# Fitting a minibinder to a glutathione S-transferase family protein

How does a small helical protein grip a surface made largely of phenylalanines, glycines and lysines? Aromatic rings offer nonpolar contact, glycines leave backbone groups open to hydrogen bonding, and lysines add flexible positive charges. That is the problem posed by this site on a glutathione S-transferase family protein from Alphaproteobacteria.

Target sequence: MKLCGHSVSPYCERVIIALDIKGALDQVEIDGVPGGFKSEQHFGYHPMGKIPFLIKDDGTSITEGQVIAEYLDRVLDGPDLTPHDFEAATQARLIARVLDLYYAEALKPYGRVAFGGEATEEELERAKTEDIPKAFDYLEKYLGGGKRAVGDDWTLADTALISHLYWYGALRVRFGLDDFSRWPKLDAYWNNVKDTDIVTRSFDRVKTSYDKFFGGNG

Starting binder, 68 residues: PKFTPEEREEIVEEIADFLEERGSSDESAEKWAHKLYSATVEQNKENVENLTVDDLVELAKELYDDLF

Modelled complex:
Amino acid sequence: MKLCGHSVSPYCERVIIALDIKGALDQVEIDGVPGGFKSEQHFGYHPMGKIPFLIKDDGTSITEGQVIAEYLDRVLDGPDLTPHDFEAATQARLIARVLDLYYAEALKPYGRVAFGGEATEEELERAKTEDIPKAFDYLEKYLGGGKRAVGDDWTLADTALISHLYWYGALRVRFGLDDFSRWPKLDAYWNNVKDTDIVTRSFDRVKTSYDKFFGGNG
Amino acid sequence: PKFTPEEREEIVEEIADFLEERGSSDESAEKWAHKLYSATVEQNKENVENLTVDDLVELAKELYDDLF
């Protein structure tokens, strides 16, 4: 199987984190887009011409980073990242959707500026004071309050959190965004996970990937 | 490398103009145009030999629009 994408994308990095937790990094090849980005081959694998996508051994593809992670969690050996308890599994899926639908949208004005684009002072102020805090309020409601996102073991909610929160950390330092002190469960969560080997390796992968794509002067 | 130094300068200048139209300062646009050039070449490394100057400029704009 081949995962097409790179660690700069939090949607790709969450799948790589899942593989890392399972001890399965050597079972899935991580590579670029066949035929090049936005090629006819790319659209053959991903109808929207995006990343990530997984090419299975039969040549068919799966899209959506969270769906890919769920698929690989089921078909690969190692620690289960889907809780056996149905209510806990539902909670983990809900946390990942909050991140992708509400948090990611809220952060977009800062993302644009971070990559050479523009946002108005009004857009940035609204994102900082209203939209991001509202997304964190939503996340705070459904975080489990334990050692991990749901309970005390790694789940696919943690893979989504770790990949997204790399970029929040970078943007927070650059633009003076709020720390997590207003959200006690989120704050405790991050303090529990930020120094783990899993998070440290993930952050090193993202930094290496960023330098590869944006650090070259070629 | 596929592109001559002159071709790379042309590509970077067109990307920088695109970023300036989006509100970037001259200095920021110059810096990020080089970064977008590098990222676009890397993303298309298996196909870059088939790309024109105009192709690479358009792919860099699409990459920019697809970021975060």
């Amino acid at each position: 199987m081949k995962l097409c994408g790179h660690s700069v994308s939090p949607y790709c990095e969450r799948v790589i984190i899942a593989l890392d937790i399972k001890g399965a990094l050597d079972q899935v090849e991580i590579d670029g887009v066949p035929g090049g980005f936005k090629s006819e081959q790319h659209f053959g694998y991903h109808p929207m011409g995006k990343i990530p996508f997984l090419i299975k051994d039969d040549g068919t593809s799966i899209t959506e980073g969270q769906v890919i992670a769920e698929y690989l969690d089921r078909v690969l050996d190692g620690p289960d990242l889907t809780p056996h308890d149905f209510e806990a599994a539902t909670q983990a899926r809900l946390i990942a959707r909050v991140l992708d639908l509400y948090y990611a949208e809220a952060l977009k004005p800062y993302g644009r500026v971070a990559f050479g684009g523009e946002a108005t002072e009004e857009e940035l102020e609204r994102a900082k004071t209203e939209d991001i805090p509202k997304a964190f309020d939503y996340l705070e409601k459904y975080l489990g309050g334990g050692k991990r996102a749901v309970g005390d073991d790694w789940t696919l909610a943690d893979t989504a959190l770790i990949s997204h929160l790399y970029w929040y950390g970078a943007l927070r330092v650059r633009f003076g965004l709020d720390d997590f002190s207003r959200w006690p469960k989120l704050d405790a969560y991050w303090n529990n996970v930020k120094d783990t080997d899993i998070v440290t390796r993930s952050f090193d992968r993202v930094k290496t990937s960023y330098d590869k794509f944006f650090g070259g002067n070629g | 490398p596929k592109f001559t130094p002159e071709e790379r300068e042309e590509i970077v200048e067109e990307i920088a103009d695109f970023l300036e139209e989006r509100g970037s300062s001259d200095e920021s646009a110059e810096k990020w145009a080089h970064k977008l050039y590098s990222a676009t070449v890397e993303q298309n490394k298996e196909n870059v030999e088939n790309l024109t100057v105009d192709d690479l400029v358009e792919l860099a704009k699409e990459l920019y629009d697809d970021l975060f």

Every structure and binding effect here is computed, not measured, so even the plausible ones remain predictions. Each variant is built on and compared with the reference, the best design up to that point. All substitutions are in the binder.

## Ser24Ala

Ser24Ala is predicted to impair binding. In the reference, this loop serine hydrogen-bonds to the backbone of target Gly116. Alanine lacks the hydroxyl, which may explain the loss, although the variant cannot be placed reliably on the target.

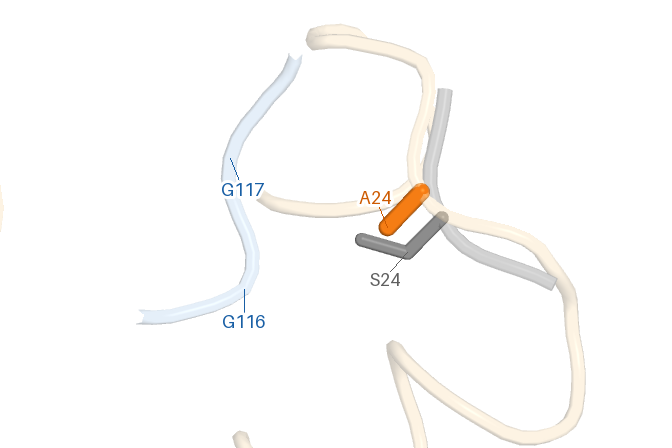
Ser24Ala near target Gly116 and Gly117, with the old side chain gray, the new one orange and target residues blue. Each close-up shows one of several predicted models, with close polar atoms joined by dashes; the description keeps to bonds found in a majority of the models.

## Glu62Thr

Glu62Thr is computed to be unfavorable. Glu62, in helix 3, lies against target Lys38. The new pose is uncertain, but threonine is shorter, uncharged and less suited to a helix, any of which could matter beside that lysine.

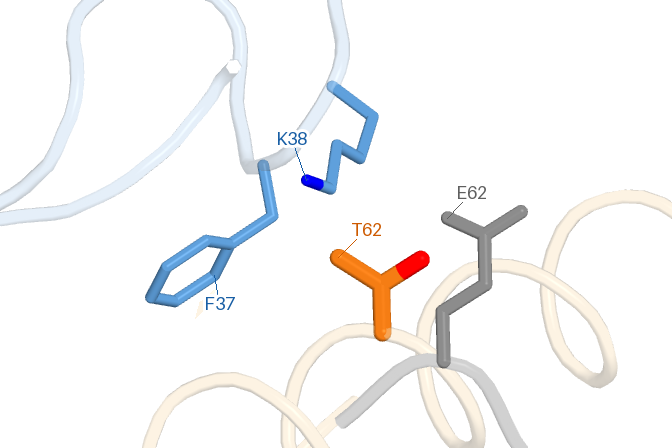
Glu62Thr with target Phe37 and Lys38.

## Gly23Asn and Phe68Ile

Together, Gly23Asn and Phe68Ile are predicted to diminish binding. Loop residue Gly23 only grazes target Glu118, while the terminal Phe68 rests against target Phe115 and Trp167. With two changes and no dependable pose, the cost cannot be assigned to either.

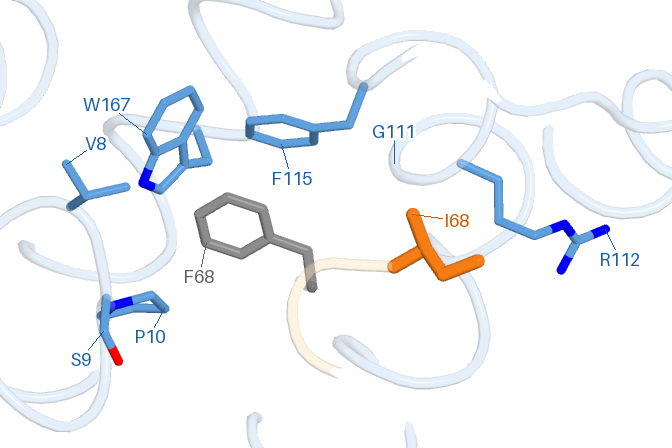
Phe68Ile with target residues including Arg112, Phe115 and Trp167.

## Glu42Met

Glu42Met is predicted to leave binding about the same, and the reference stays. Glu42, in helix 2, contacts target Lys212 and Phe213 and forms a salt bridge with the lysine. Methionine gives up the charge but might compensate through nonpolar contact, an idea the unresolved pose cannot confirm.

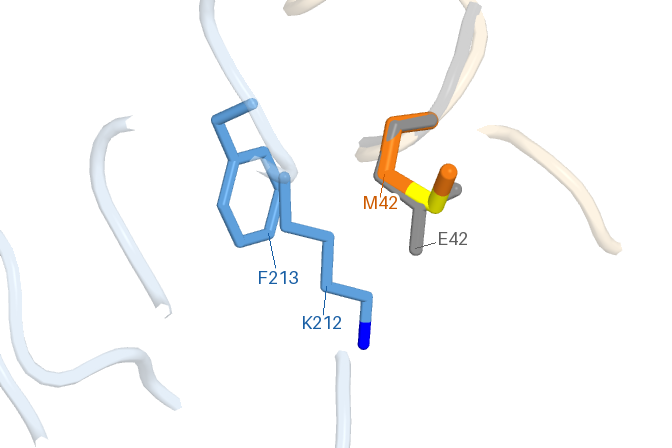
Glu42Met beside target Lys212 and Phe213.

## Glu42Pro and Glu62Asp

The pairing of Glu42Pro with Glu62Asp is computed to be unfavorable, and no clear binding mode emerges. Proline removes the salt bridge to target Lys212 and tends to disrupt helices. Aspartate keeps the charge near target Lys38 but has less reach. Either could be responsible.

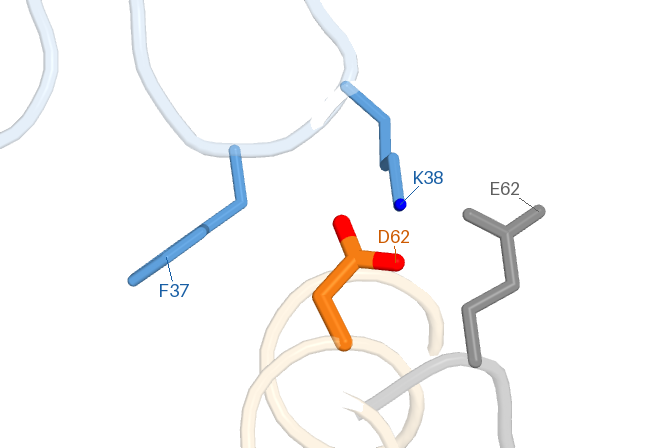
Glu62Asp with target Phe37 and Lys38.

## Ser38Leu

Ser38Leu is predicted to impair binding. From helix 2, Ser38 hydrogen-bonds to the backbone of target Phe213 and Gly216. Leucine's placement is uncertain, but it probably brings too much nonpolar bulk to a spot suited to a small hydroxyl.

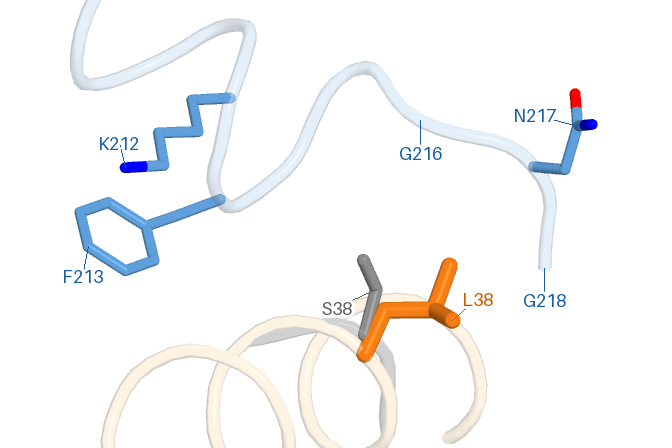
Ser38Leu near target Phe213, Gly216 and neighboring residues.

## Trp32Tyr and Lys35Met

Combining Trp32Tyr with Lys35Met is computed to be roughly neutral, so neither is kept. Both sit in helix 2, where Trp32 covers target Ala114, Phe115, Gly116 and Phe214, and Lys35 leans on Phe214. Another aromatic ring and another long chain might serve similarly, but the pose is unreliable and opposing effects could cancel.

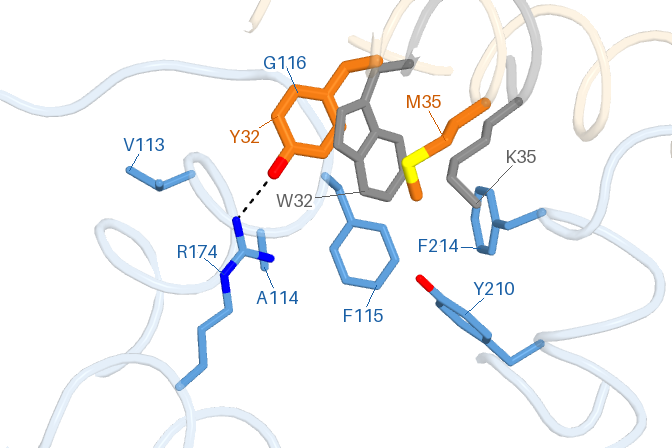
Trp32Tyr and Lys35Met with target residues including Ala114, Phe115, Gly116 and Phe214.

## Ala39Asp

Ala39Asp is predicted to diminish binding. This helix 2 alanine nestles against target Phe213 and Phe214, close enough for a backbone-to-backbone hydrogen bond with Phe213. The variant finds no convincing pose, plausibly because a larger, charged group fits poorly against those rings.

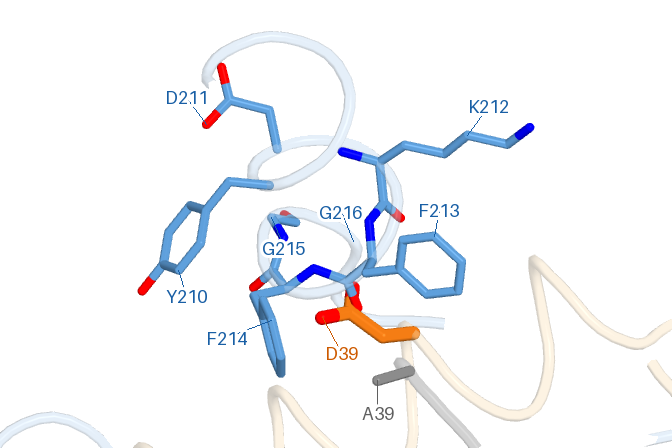
Ala39Asp, laid onto the earlier design's pose, with target Tyr210 through Gly216.

## Asp66Leu

Asp66Leu is computed to be unfavorable. Asp66, in helix 3, forms a salt bridge with target Lys38 that leucine cannot make. Losing it is a likely cause, though the new contacts are unknown.

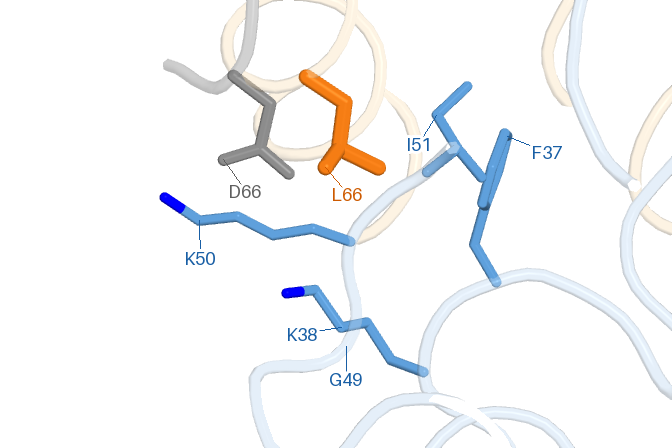
Asp66Leu with target Phe37, Lys38, Gly49, Lys50 and Ile51.

## Gly23Met

Gly23Met is predicted to impair binding and yields no trustworthy pose. Glycine's fleeting contact with target Glu118 does little to explain this. The binder loop may need a backbone shape that glycine adopts most easily, which would also fit the earlier variant containing Asn23.

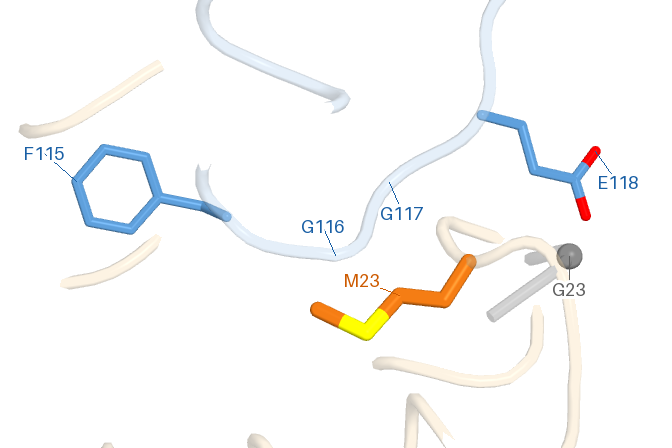
Gly23Met near target Phe115 through Glu118.

## Tyr64Trp

Tyr64Trp is predicted to improve binding and becomes the reference. Tyr64, in helix 3, lies against target Gly117. Tryptophan keeps that contact and adds a hydrogen bond to the backbone of target Phe115, suggesting that a broad ring with an NH donor suits this exposed backbone. Elsewhere, binder Phe68 gains contact with target Arg112, while binder Ser38 loses its bond to target Gly216.

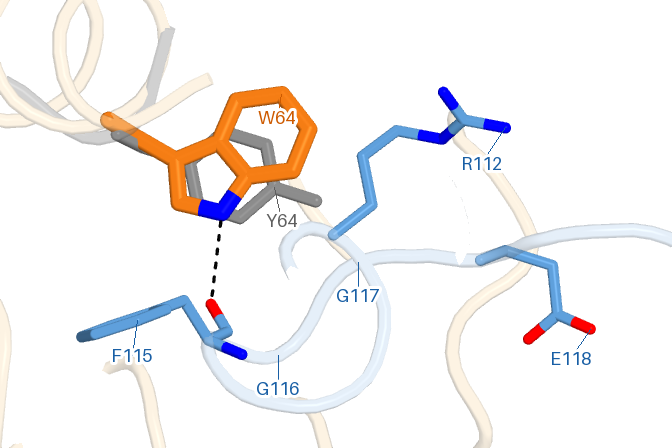
Tyr64Trp with target Arg112 and Phe115 through Glu118.

## Ala39Leu and Trp64His

Ala39Leu with Trp64His is predicted to diminish binding sharply, leaving the pose undetermined. Leucine may crowd target Phe213 and Phe214, consistent with the earlier aspartate result. Histidine offers target Gly117 a smaller ring and may not reach the backbone of target Phe115. The two effects cannot be separated.

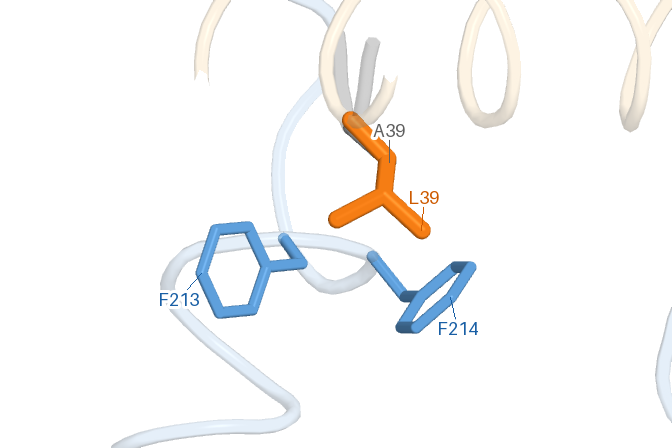
Ala39Leu beside target Phe213 and Phe214.

## Asp66Glu

Asp66Glu is computed to be strongly unfavorable. Glutamate keeps the charge that pairs with target Lys38 and adds just one methylene. Taken with the leucine result, this suggests that aspartate's geometry matters as well as its charge, although no reliable pose shows how.

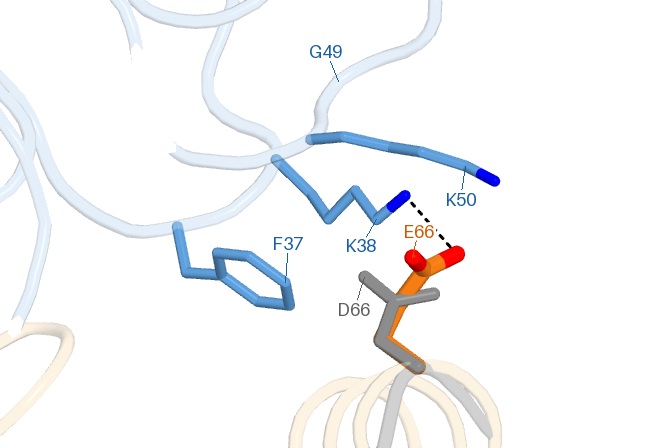
Asp66Glu with target Phe37, Lys38, Gly49 and Lys50.

## Phe68Gln

Phe68Gln is predicted to boost binding substantially, and it joins Trp64 in the new reference. By now Phe68 touches target Gly111 and Arg112, and glutamine retains only the arginine contact. Binder Trp64 shifts its backbone hydrogen bond from target Phe115 to Gly116, while binder Ser24 loses its own bond to Gly116.

A polar amide may suit the arginine's surroundings better than phenylalanine or the isoleucine tried earlier. Still, these contacts do not fully explain so large a gain.

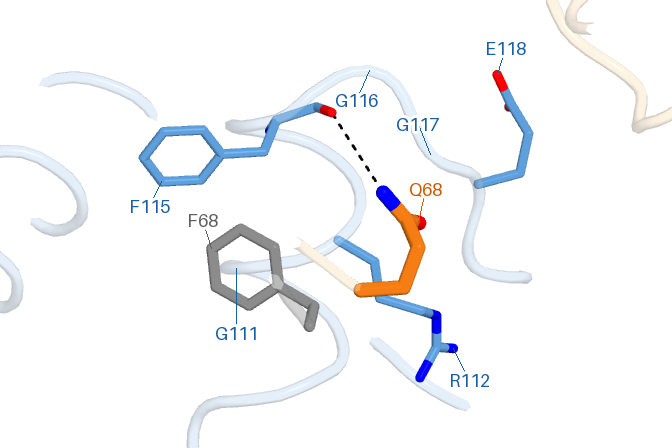
Phe68Gln with target Gly111, Arg112 and Phe115 through Glu118.

## Gly23Tyr and Leu67Lys

Gly23Tyr plus Leu67Lys is predicted to impair binding severely. Leu67, in helix 3, sits against target Phe115 and Phe214, a nonpolar setting where lysine's charge would probably be costly. Tyrosine also replaces the loop glycine near target Glu118, which may matter on its own. No credible pose distinguishes these explanations.

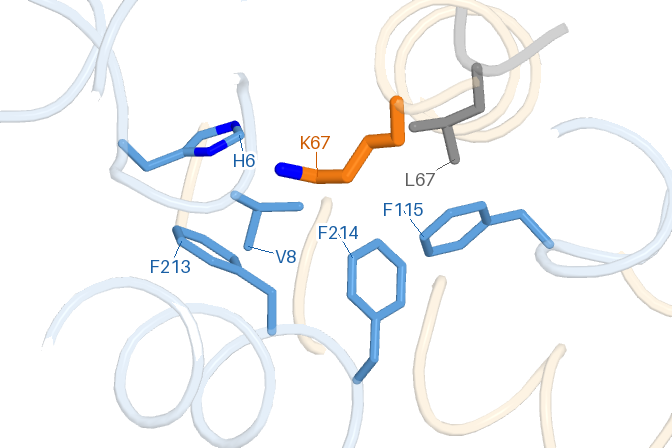
Leu67Lys with target residues including Phe115, Phe213 and Phe214.

## Lys31Asp and Gln43Met

Lys31Asp together with Gln43Met is computed to be favorable, and both enter the reference. Binder position 31, in helix 2, has no lasting target contact before or after. Met43, in the same helix, touches target Phe37 and Phe213 just as glutamine does. Its nonpolar side chain plausibly suits those rings better, but reversing the charge at position 31 could also contribute.

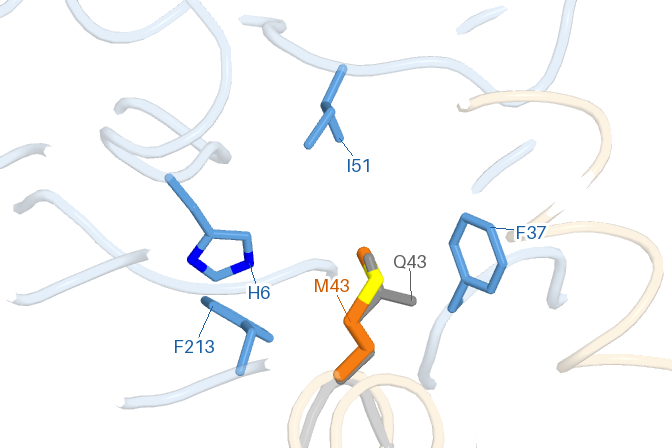
Gln43Met with target His6, Phe37, Ile51 and Phe213.

## The resulting design

The best design carries Lys31Asp, Gln43Met, Tyr64Trp and Phe68Gln. It is predicted to bind far better than the starting binder, with a confidently modelled interface.

Final sequence: PKFTPEEREEIVEEIADFLEERGSSDESAEDWAHKLYSATVEMNKENVENLTVDDLVELAKELWDDLQ

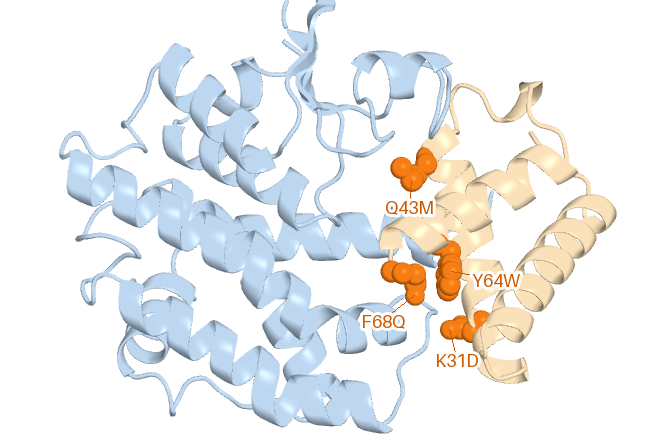
The final complex, with the target pale blue, the binder pale orange and side chains that differ from the start as orange spheres.

## What this target wants from a binder

The predictions favor nonpolar cover for the target's phenylalanines. Binder Trp32 and Leu67 meet Phe115 and Phe214, a compact Ala39 fits against Phe213 and Phe214, and Met43 spans Phe37 and Phe213. Binder Leu59 and Leu63 add contact with Phe37.

Around those rings, they favor hydrogen-bonding side chains. In the final model, binder Ser38 bonds to the backbone of target Phe213 and once again Gly216, Asn44 to that of Phe37, and Trp64 to that of Gly116. Binder Gln68 lies against target Arg112 and now also bonds to the Phe115 backbone, while binder Ser24 bonds to target Glu118.

Target Lys38 appears to prefer aspartate at binder position 66 and glutamate at 62. The salt bridge from binder Glu42 to target Lys212 seems more negotiable, since methionine there is predicted to do about as well.

The predictions argue against replacing binder Gly23, removing the hydroxyl at 24, enlarging 38 or 39, or changing Asp66 even to glutamate. Proline at 42, histidine at 64 and lysine at 67 also look risky, though each appears only alongside another substitution.